Scientist: This site mixes acidic side chains with small hydrophobic patches and exposed strand backbone. How does an antibody satisfy groups that are comfortable in water while fitting closely against the greasy ones? The target is a DUF4926 domain-containing protein.

Its sequence is: MFQEHELAVLVHDLPEDGLAAGDVGTVVGVYSDHLAYEAEFMTTNGTTVAVKTLEADSIRPRSASEITHVREVALPPDDDRRPPVTAQ

The starting antibody Fv is: VH: EVQLVESGGGVVQPGGSLRLSCVASGFTFSDQPMNWVRQAPGKGLEWVAFVIGRRSTKYYAESVRGRFTISRDDSKNTVFLQMDSLRPEDTAIYYCAKELSLRGGSRSDRTFDHWGQGTLVTVSS VL: QSALTQPASVSGSPGQSITISCTGTSSDIGSSNYVSWYRQHPGEAPKAIIFDVSKRPSGISNRFSGSKFGNTASLTISGLQAEDEADYYCAARGSNGDVLFGGGTKVTVL

Backbone model:
């Protein structure tokens, strides 16, 4: 069960959003039944990759014994950034 | 190309039932929340319900809770709205809607970027 | 009765700028950037023209701009054209995934 501002680890890929299992997001919204959350996934420089509504079993807390890893994403240039669409 | 096609609307009496369907294509359906939004004739938009992802977690507007059931069949790329105990105030065009997916610096949750054509439900005696 | 308050109508002449207001509460518009605007021509489904307060989906003219201050969001249409004559709805996120809509504003081009 997550509270707002907690870190959450994605448990499966979301390729249409540019996200992969193991990506770490921040909980920015909590549904009152705790069956769903909103999580914001950002690069280290603070650029938001996605904000997703995720079912509770799509995320997990970090384990105290985990080592943090990084994954580089390809982002569009800031001048050309556009919302992703499935049929481009 | 994203496409959403609703069907199942019609004319029913108060207390009756209808089941709406929305067939989706052009995107990865199983990971996307799907929504129903309605519009009474000559009136504004009202969000009705949505269903999230693989466990089919569901949320409803208060005006329909207990009477409507949203569901999905990911093998058929289809979202449904079972409407029971229909009332005259449920008369509306019912739209199926897909939420905007974005990368790169935006918070896009709960914006509907693709809508179907709508299917008309008329509840009258 | 709408959760968000919009004027019933706004009019302008071709080439003018008009602004449509959308007032909510500190619990919706005031608390987040989940603010969207939709345009609806008669007989058509709504089309998103603004998301995240001020951003435009691909294919939406830069004549449309959005902002918010406090509990009020605003849509501005510059260089008003005949095709802008339509109904416009604001939307914001409510609690537990609710989407709140304004009552709609009819834009008339004189």
């Amino acid at each position: 069960m997550f509270q707002e501002h907690e870190l959450a680890v994605l448990v499966h890929d979301l390729p249409e959003d540019g996200l992969a299992a193991g990506d770490v997001g921040t909980v920015v919204g909590v549904y009152s039944d705790h069956l769903a959350y909103e999580a914001e996934f950002m690069t280290t420089n603070g650029t938001t990759v996605a904000v997703k509504t995720l079912e509770a079993d799509s995320i997990r807390p970090r384990s105290a014994s985990e080592i943090t890893h990084v994954r580089e994403v390809a982002l569009p240039p800031d001048d050309d950034r556009r919302p992703p669409v499935t049929a481009q | 190309e994203v496409q959403l096609v609703e069907s199942g609307g019609g004319v029913v009496q108060p207390g009756g039932s209808l089941r709406l369907s929305c067939v989706a294509s052009g995107f990865t359906f199983s990971d996307q929340p799907m929504n129903w939004v309605r519009q009474a004739p000559g009136k504004g938009l009202e969000w009705v319900a949505f269903v999230i992802g693989r466990r089919s977690t569901k949320y409803y507007a208060e005006s329909v809770r207990g009477r409507f059931t949203i569901s999905r069949d990911d093998s058929k790329n289809t979202v449904f709205l079972q409407m029971d105990s229909l009332r005259p105030e449920d008369t509306a065009i019912y739209y199926c809607a897909k939420e905007l997916s974005l990368r790169g610096g935006s918070r896009s949750d709960r914006t509907f970027d693709h809508w179907g054509q709508g299917t008309l439900v008329t509840v009258s005696s | 009765q709408s959760a968000l308050t919009q004027p019933a109508s706004v009019s302008g002449s071709p080439g003018q700028s008009i602004t449509i207001s959308c007032t909510g509460t500190s619990s919706d518009i005031g608390s987040s950037n989940y603010v969207s605007w939709y345009r609806q021509h008669p007989g058509e489904a709504p089309k998103a023209i603004i998301f995240d307060v001020s951003k435009r989906p691909s294919g939406i003219s830069n004549r449309f701009s959005g902002s918010k201050f406090g509990n009020t969001a605003s849509l501005t249409i510059s260089g008003l054209q005949a095709e802008d004559e339509a109904d416009y709805y604001c939307a914001a996120r409510g609690s537990n995934g609710d989407v709140l809509f304004g009552g709609g504003t009819k834009v008339t081009v004189l």

Colleague: Each chain is numbered sequentially, with HC marking heavy-chain residues and LC light-chain residues. Residues with neither label belong to the target. All structures and outcomes here are computed by a structure prediction model, not measured.

Scientist: Take LC R56F. Arg56, in LC CDR2, has no consistent contact with the target. What does an aromatic ring do there?

Colleague: Predicted binding is essentially unchanged. The phenylalanine grazes target Arg81 and Arg82, and HC Arg103 comes to rest against Gly18. These contacts seem too peripheral to matter, and the starting design stays.

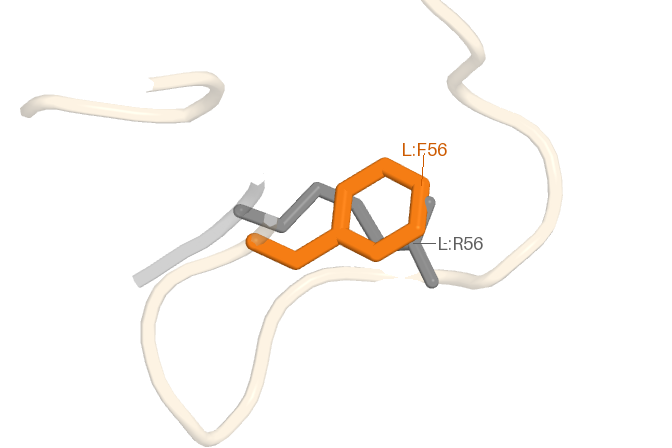
LC R56F, with the old side chain gray and the new one orange; target residues, blue in these close-ups, are too distant to appear. Here and below, any dashes link polar atoms that lie close in one sampled model; a bond that most other predictions lack is treated as absent in the text.

Scientist: What about HC I52P? Ile52, in HC CDR2, lies against target Thr53 and Glu55.

Colleague: Predicted binding is much weaker, and the model cannot place the antibody reliably. Proline has less hydrophobic reach, lacks a backbone NH and restricts the chain, so it probably spoils both the packing and the loop's shape.

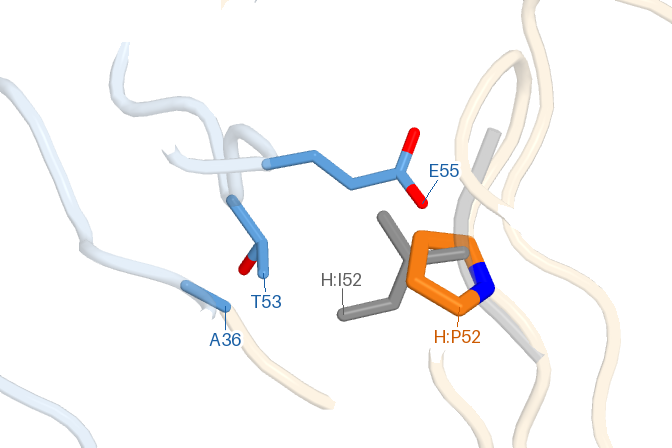
HC I52P laid onto the earlier pose, with target Ala36, Thr53 and Glu55.

Scientist: LC Arg93, in CDR3, hydrogen-bonds to target Tyr31 and lies against Glu38, forming a salt bridge with it. How does LC R93I fare?

Colleague: It is predicted to diminish binding, and the pose becomes uncertain. Isoleucine offers neither charge nor a side-chain hydrogen bond, which likely leaves the Glu38 carboxylate short of a partner.

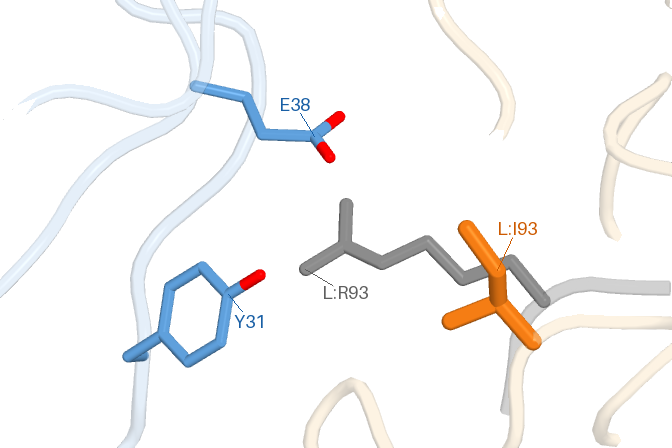
LC R93I beside target Tyr31 and Glu38.

Scientist: HC Ser56 makes a backbone hydrogen bond to target Glu55. What happens with HC S56R?

Colleague: Predicted binding is weaker, with no dependable pose to inspect. An arginine near a glutamate sounds attractive, but the existing bond involves backbone. The long side chain may crowd this turn, or sit poorly beside HC Arg54 and HC Arg55.

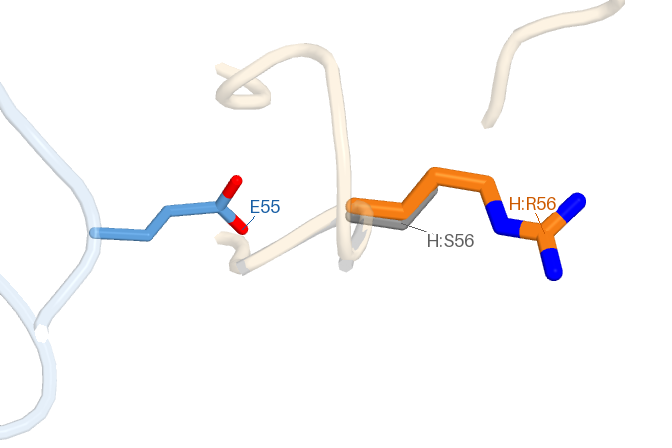
HC S56R near target Glu55.

Scientist: Consider HC I52R+R103F. HC Ile52 rests on target Thr53 and Glu55, while HC Arg103, in CDR3, only brushes Asp17, Val49 and Ala74.

Colleague: The pair is predicted to be very damaging, and no convincing complex emerges. Putting a long, charged residue in the isoleucine's packing site is a plausible cause, but the effect of the phenylalanine cannot be separated from it.

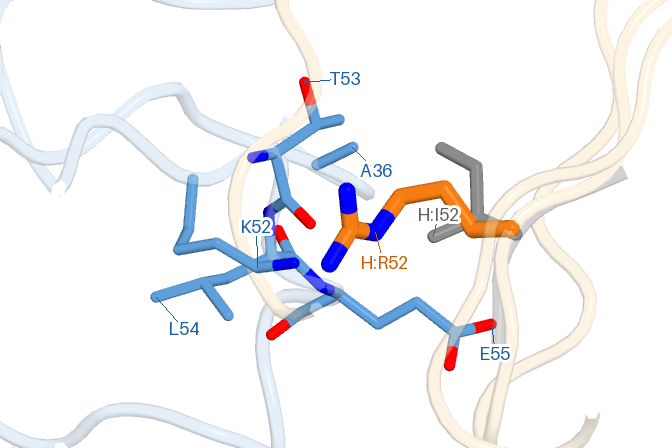
HC I52R from the double mutant, laid onto the earlier pose near target Lys52, Thr53 and Glu55.

Scientist: And HC G26F+I52P? HC Gly26, in CDR1, makes no lasting target contact, and HC Ile52 has its packing on Thr53 and Glu55.

Colleague: Predicted binding falls sharply, again without a trustworthy pose. The proline alone causes a large loss, so it is enough to account for this one. All we learn about the phenylalanine is that it provides no rescue.

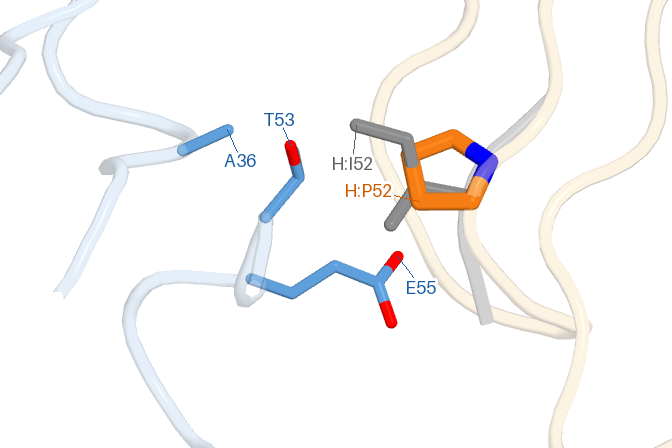
HC I52P from the double mutant, laid onto the earlier pose with target Ala36, Thr53 and Glu55.

Scientist: HC Thr57 sits against target Glu55 and hydrogen-bonds to it through both backbone and side chain. What does HC T57E do?

Colleague: It is predicted to diminish binding greatly, leaving the placement unresolved. Threonine's hydroxyl can donate a hydrogen bond to a carboxylate. Glutamate normally cannot, and it probably repels Glu55 as well.

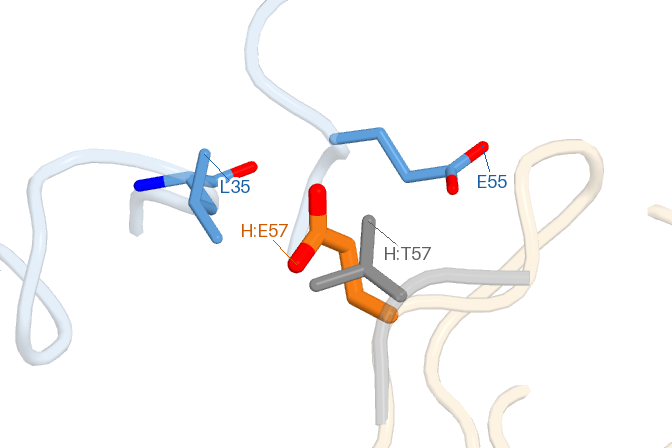
HC T57E beside target Leu35 and Glu55.

Scientist: Now HC Y59F. HC Tyr59 packs against target Tyr31, Asp33 and Ala36, and hydrogen-bonds to Asp33.

Colleague: Predicted binding is weaker, and the model is unsure of the pose. Phenylalanine keeps the ring and lacks only the hydroxyl, which suggests that the bond to Asp33 makes a real contribution.

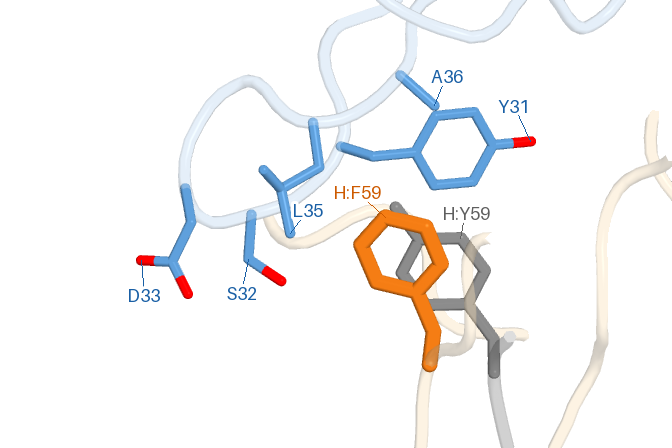
HC Y59F with target Tyr31, Asp33 and Ala36.

Scientist: HC Asp109, in CDR3, hydrogen-bonds to target Thr53 and lies close to the similarly charged Glu38. How about HC D109P?

Colleague: That is predicted to boost binding, and the mutant becomes the best design so far. The proline packs against Glu38 and Val51. The bond to Thr53 goes, as do the hydrogen bond and packing between LC Tyr34 and Glu38. Relieving the charge repulsion and adding a compact nonpolar surface apparently outweigh those losses.

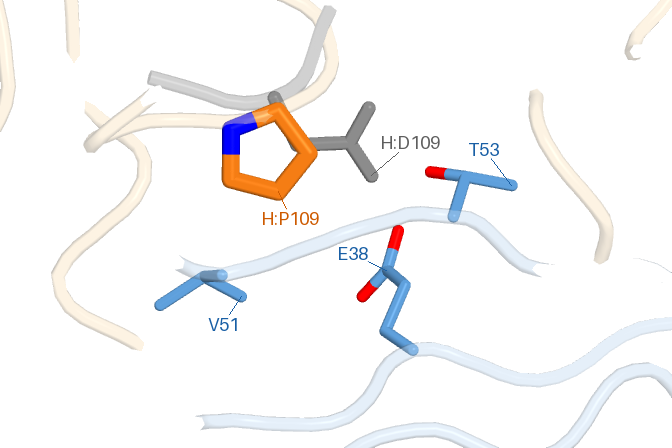
HC D109P among target Glu38, Val51 and Thr53.

Scientist: With that proline in place, what about HC S101E together with LC R93G? HC Ser101 just skims target Glu16, and LC Arg93 has its packing and salt bridge with Glu38.

Colleague: Predicted binding is far weaker. Neither new residue holds a contact, and the antibody shifts. HC Arg107 bonds through backbone to target Arg82 but approaches the like charge of Lys52. LC Ser95 gains a backbone bond with Ser32, while LC Asn96 loses its bond to that residue's backbone. Losing the salt bridge is a likely cause, as with the isoleucine mutant, though adding an acid near Glu16 may contribute.

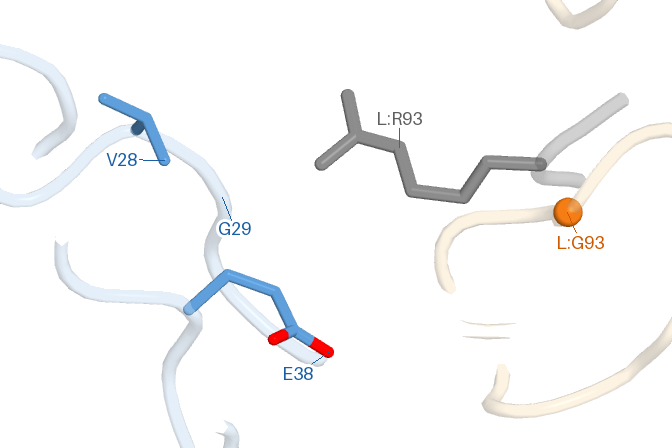
LC R93G from the double mutant, with target Val28, Gly29 and Glu38.

Scientist: In the best design so far, HC Phe50 lies against target Tyr31 and Thr53. What comes of HC F50T?

Colleague: The replacement is predicted to be damaging. Threonine keeps no regular target contact, and the bond from LC Asn96 to the Ser32 backbone disappears. The large ring probably fills a space that threonine cannot span.

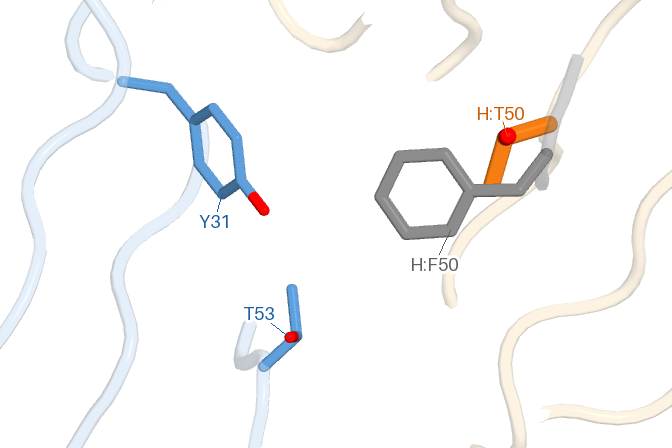
HC F50T near target Tyr31 and Thr53.

Scientist: HC Gly105, in CDR3, has no persistent target contact at this stage. What of HC G105S?

Colleague: It is predicted to be tolerated, without a gain. The serine lightly touches Thr48. There seems to be room for a small side chain but little for it to do, so the glycine stays.

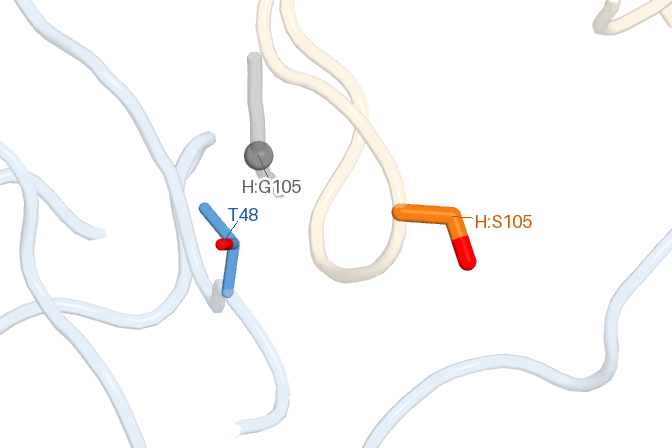
HC G105S near target Thr48, with the old binder laid onto the new pose.

Scientist: And LC S58G? LC Ser58, in CDR2, also has no regular partner on the target.

Colleague: Predicted binding stays about level. The glycine makes only glancing contact with Arg82 and Pro83, consistent with a position at the fringe of the interface. It is not carried forward.

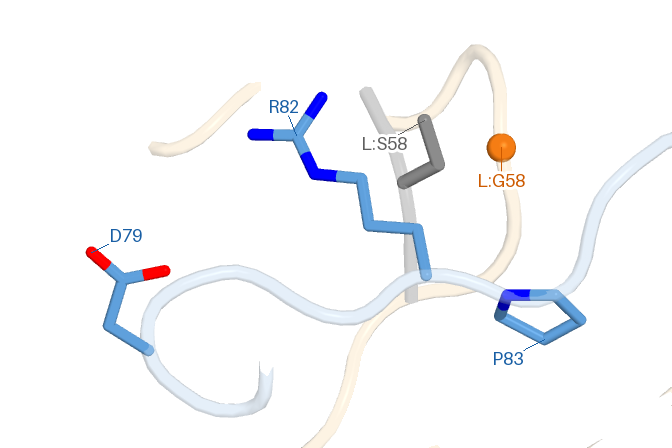
LC S58G near target Asp79, Arg82 and Pro83.

Scientist: What about LC R93K, where the arginine packs against target Glu38 and pairs with its charge?

Colleague: Predicted binding is stronger, making this the best design so far. Lysine keeps both the packing and the salt bridge, so the contacts alone do not explain the gain. Its slimmer tip may fit more easily. Set beside isoleucine and glycine, it suggests that this position needs a positive charge with enough reach.

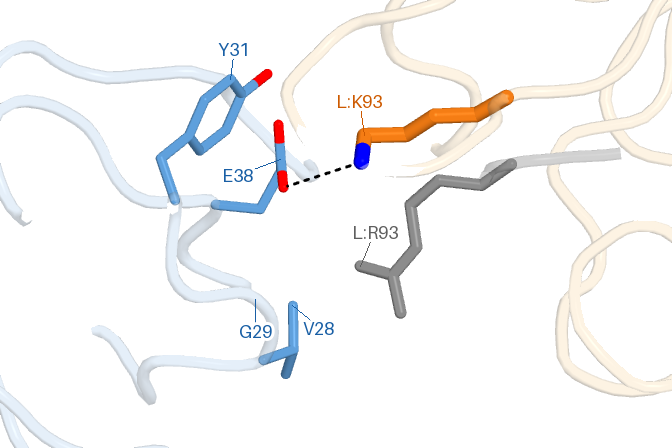
LC R93K with target Val28, Tyr31 and Glu38.

Scientist: Building on HC Pro109 and LC Lys93, consider HC G53D. HC Gly53 makes only faint contact with target Glu55.

Colleague: This one is predicted to diminish binding. The aspartate sits near the negative charge of Glu55, and the pose moves. HC Arg55 stops packing on Asp57, and HC Arg107 takes over from HC Ser106 in backbone bonding with Val51. Repulsion is the likely cause, although losing glycine's flexibility could also matter.

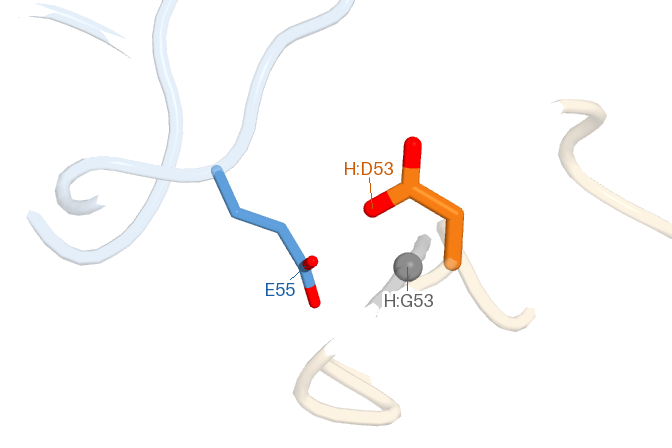
HC G53D beside target Glu55.

Scientist: LC Asn96, in CDR3, rests on target Tyr31 and hydrogen-bonds to the backbone and side chain of Ser32. How does LC N96Q compare?

Colleague: There is little change in predicted binding. Glutamine preserves those interactions and adds packing on Ser32. Either amide seems able to do the job, and the asparagine is retained.

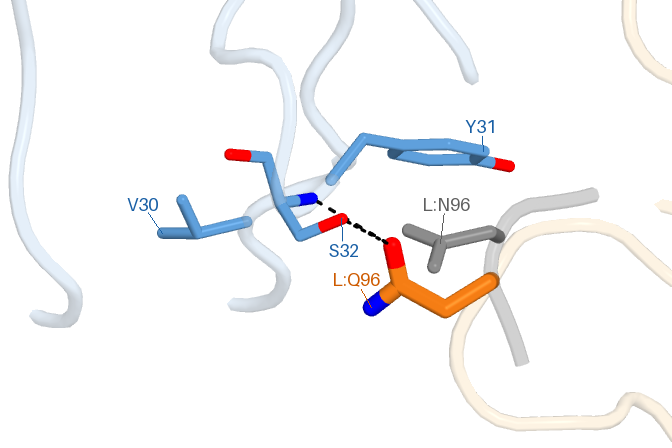
LC N96Q with target Val30, Tyr31 and Ser32.

Scientist: What happens with HC Y59V? The tyrosine still lies across target Tyr31, Asp33 and Ala36, with its hydrogen bond to Asp33.

Colleague: Predicted binding is much weaker, and no reliable arrangement is found. Valine gives up the ring as well as the hydroxyl. The loss is larger than with phenylalanine, albeit in a different background, which suggests that both parts of the tyrosine count.

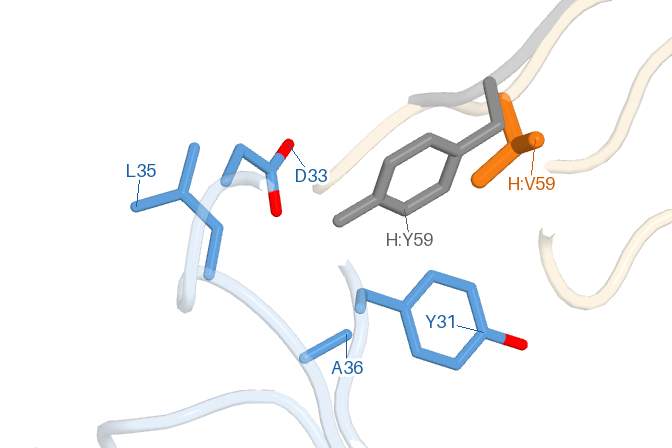
HC Y59V laid onto the earlier pose, with target Tyr31, Asp33 and Ala36.

Scientist: Take HC S56N+E99D. HC Ser56 has its backbone bond to target Glu55, and HC Glu99, in CDR3, has no stable target contact.

Colleague: The combination is predicted to be advantageous and is carried forward. HC Asn56 keeps the backbone bond, and HC Asp99 just reaches Thr53. Elsewhere, HC Gln32 gains a hydrogen bond to Lys52 and HC Ile52 adds packing on Leu54, while HC Thr28 stops packing on Glu16 and HC Arg54 on His12. The loops may settle into a better fit, but neither replacement can be credited alone.

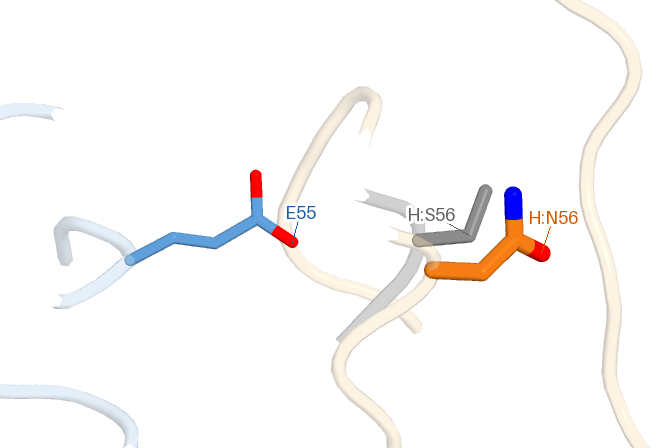
HC S56N from the double mutant, beside target Glu55.

Scientist: Which design comes out best overall?

Colleague: The one carrying HC S56N+E99D+D109P and LC R93K. Its predicted binding is much stronger than that of the starting antibody, and its interface is modelled with confidence.

Its sequence is: VH: EVQLVESGGGVVQPGGSLRLSCVASGFTFSDQPMNWVRQAPGKGLEWVAFVIGRRNTKYYAESVRGRFTISRDDSKNTVFLQMDSLRPEDTAIYYCAKDLSLRGGSRSPRTFDHWGQGTLVTVSS VL: QSALTQPASVSGSPGQSITISCTGTSSDIGSSNYVSWYRQHPGEAPKAIIFDVSKRPSGISNRFSGSKFGNTASLTISGLQAEDEADYYCAAKGSNGDVLFGGGTKVTVL

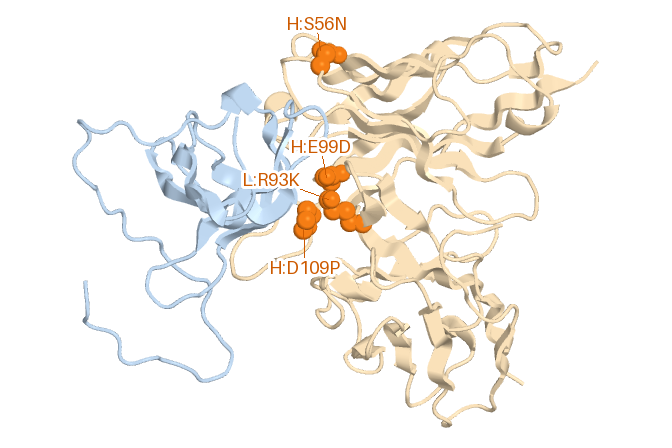
The whole final complex, with the target pale blue, the binder pale orange and the side chains that differ from the start as orange spheres.

Scientist: So what does this target want from a binder?

Colleague: The predictions favor an HC CDR2 that wraps target Glu55 in hydrogen bonds. That means a hydroxyl donor at HC Thr57, a compact polar residue such as serine or asparagine at HC position 56, and hydrophobic packing from HC Ile52. Around target Tyr31, they favor the large ring of HC Phe50, both ring and hydroxyl of HC Tyr59, and an amide at LC position 96 facing Ser32.

At target Glu38, they favor a positive partner at LC position 93, preferably lysine, with the neutral HC Pro109 packed alongside. The modelled interface also has HC Arg55 paired with Asp57, and HC Gly104 and HC Ser106 bonded to the backbone of Val49 and Val51, though no mutant tests those positions.

The predictions argue against acids next to Glu38 or Glu55, proline at HC position 52, arginine at HC position 56, and trimming the aromatic residues. A positive charge appears to help where it can reach a carboxylate and fit, while light touches at the fringe add little.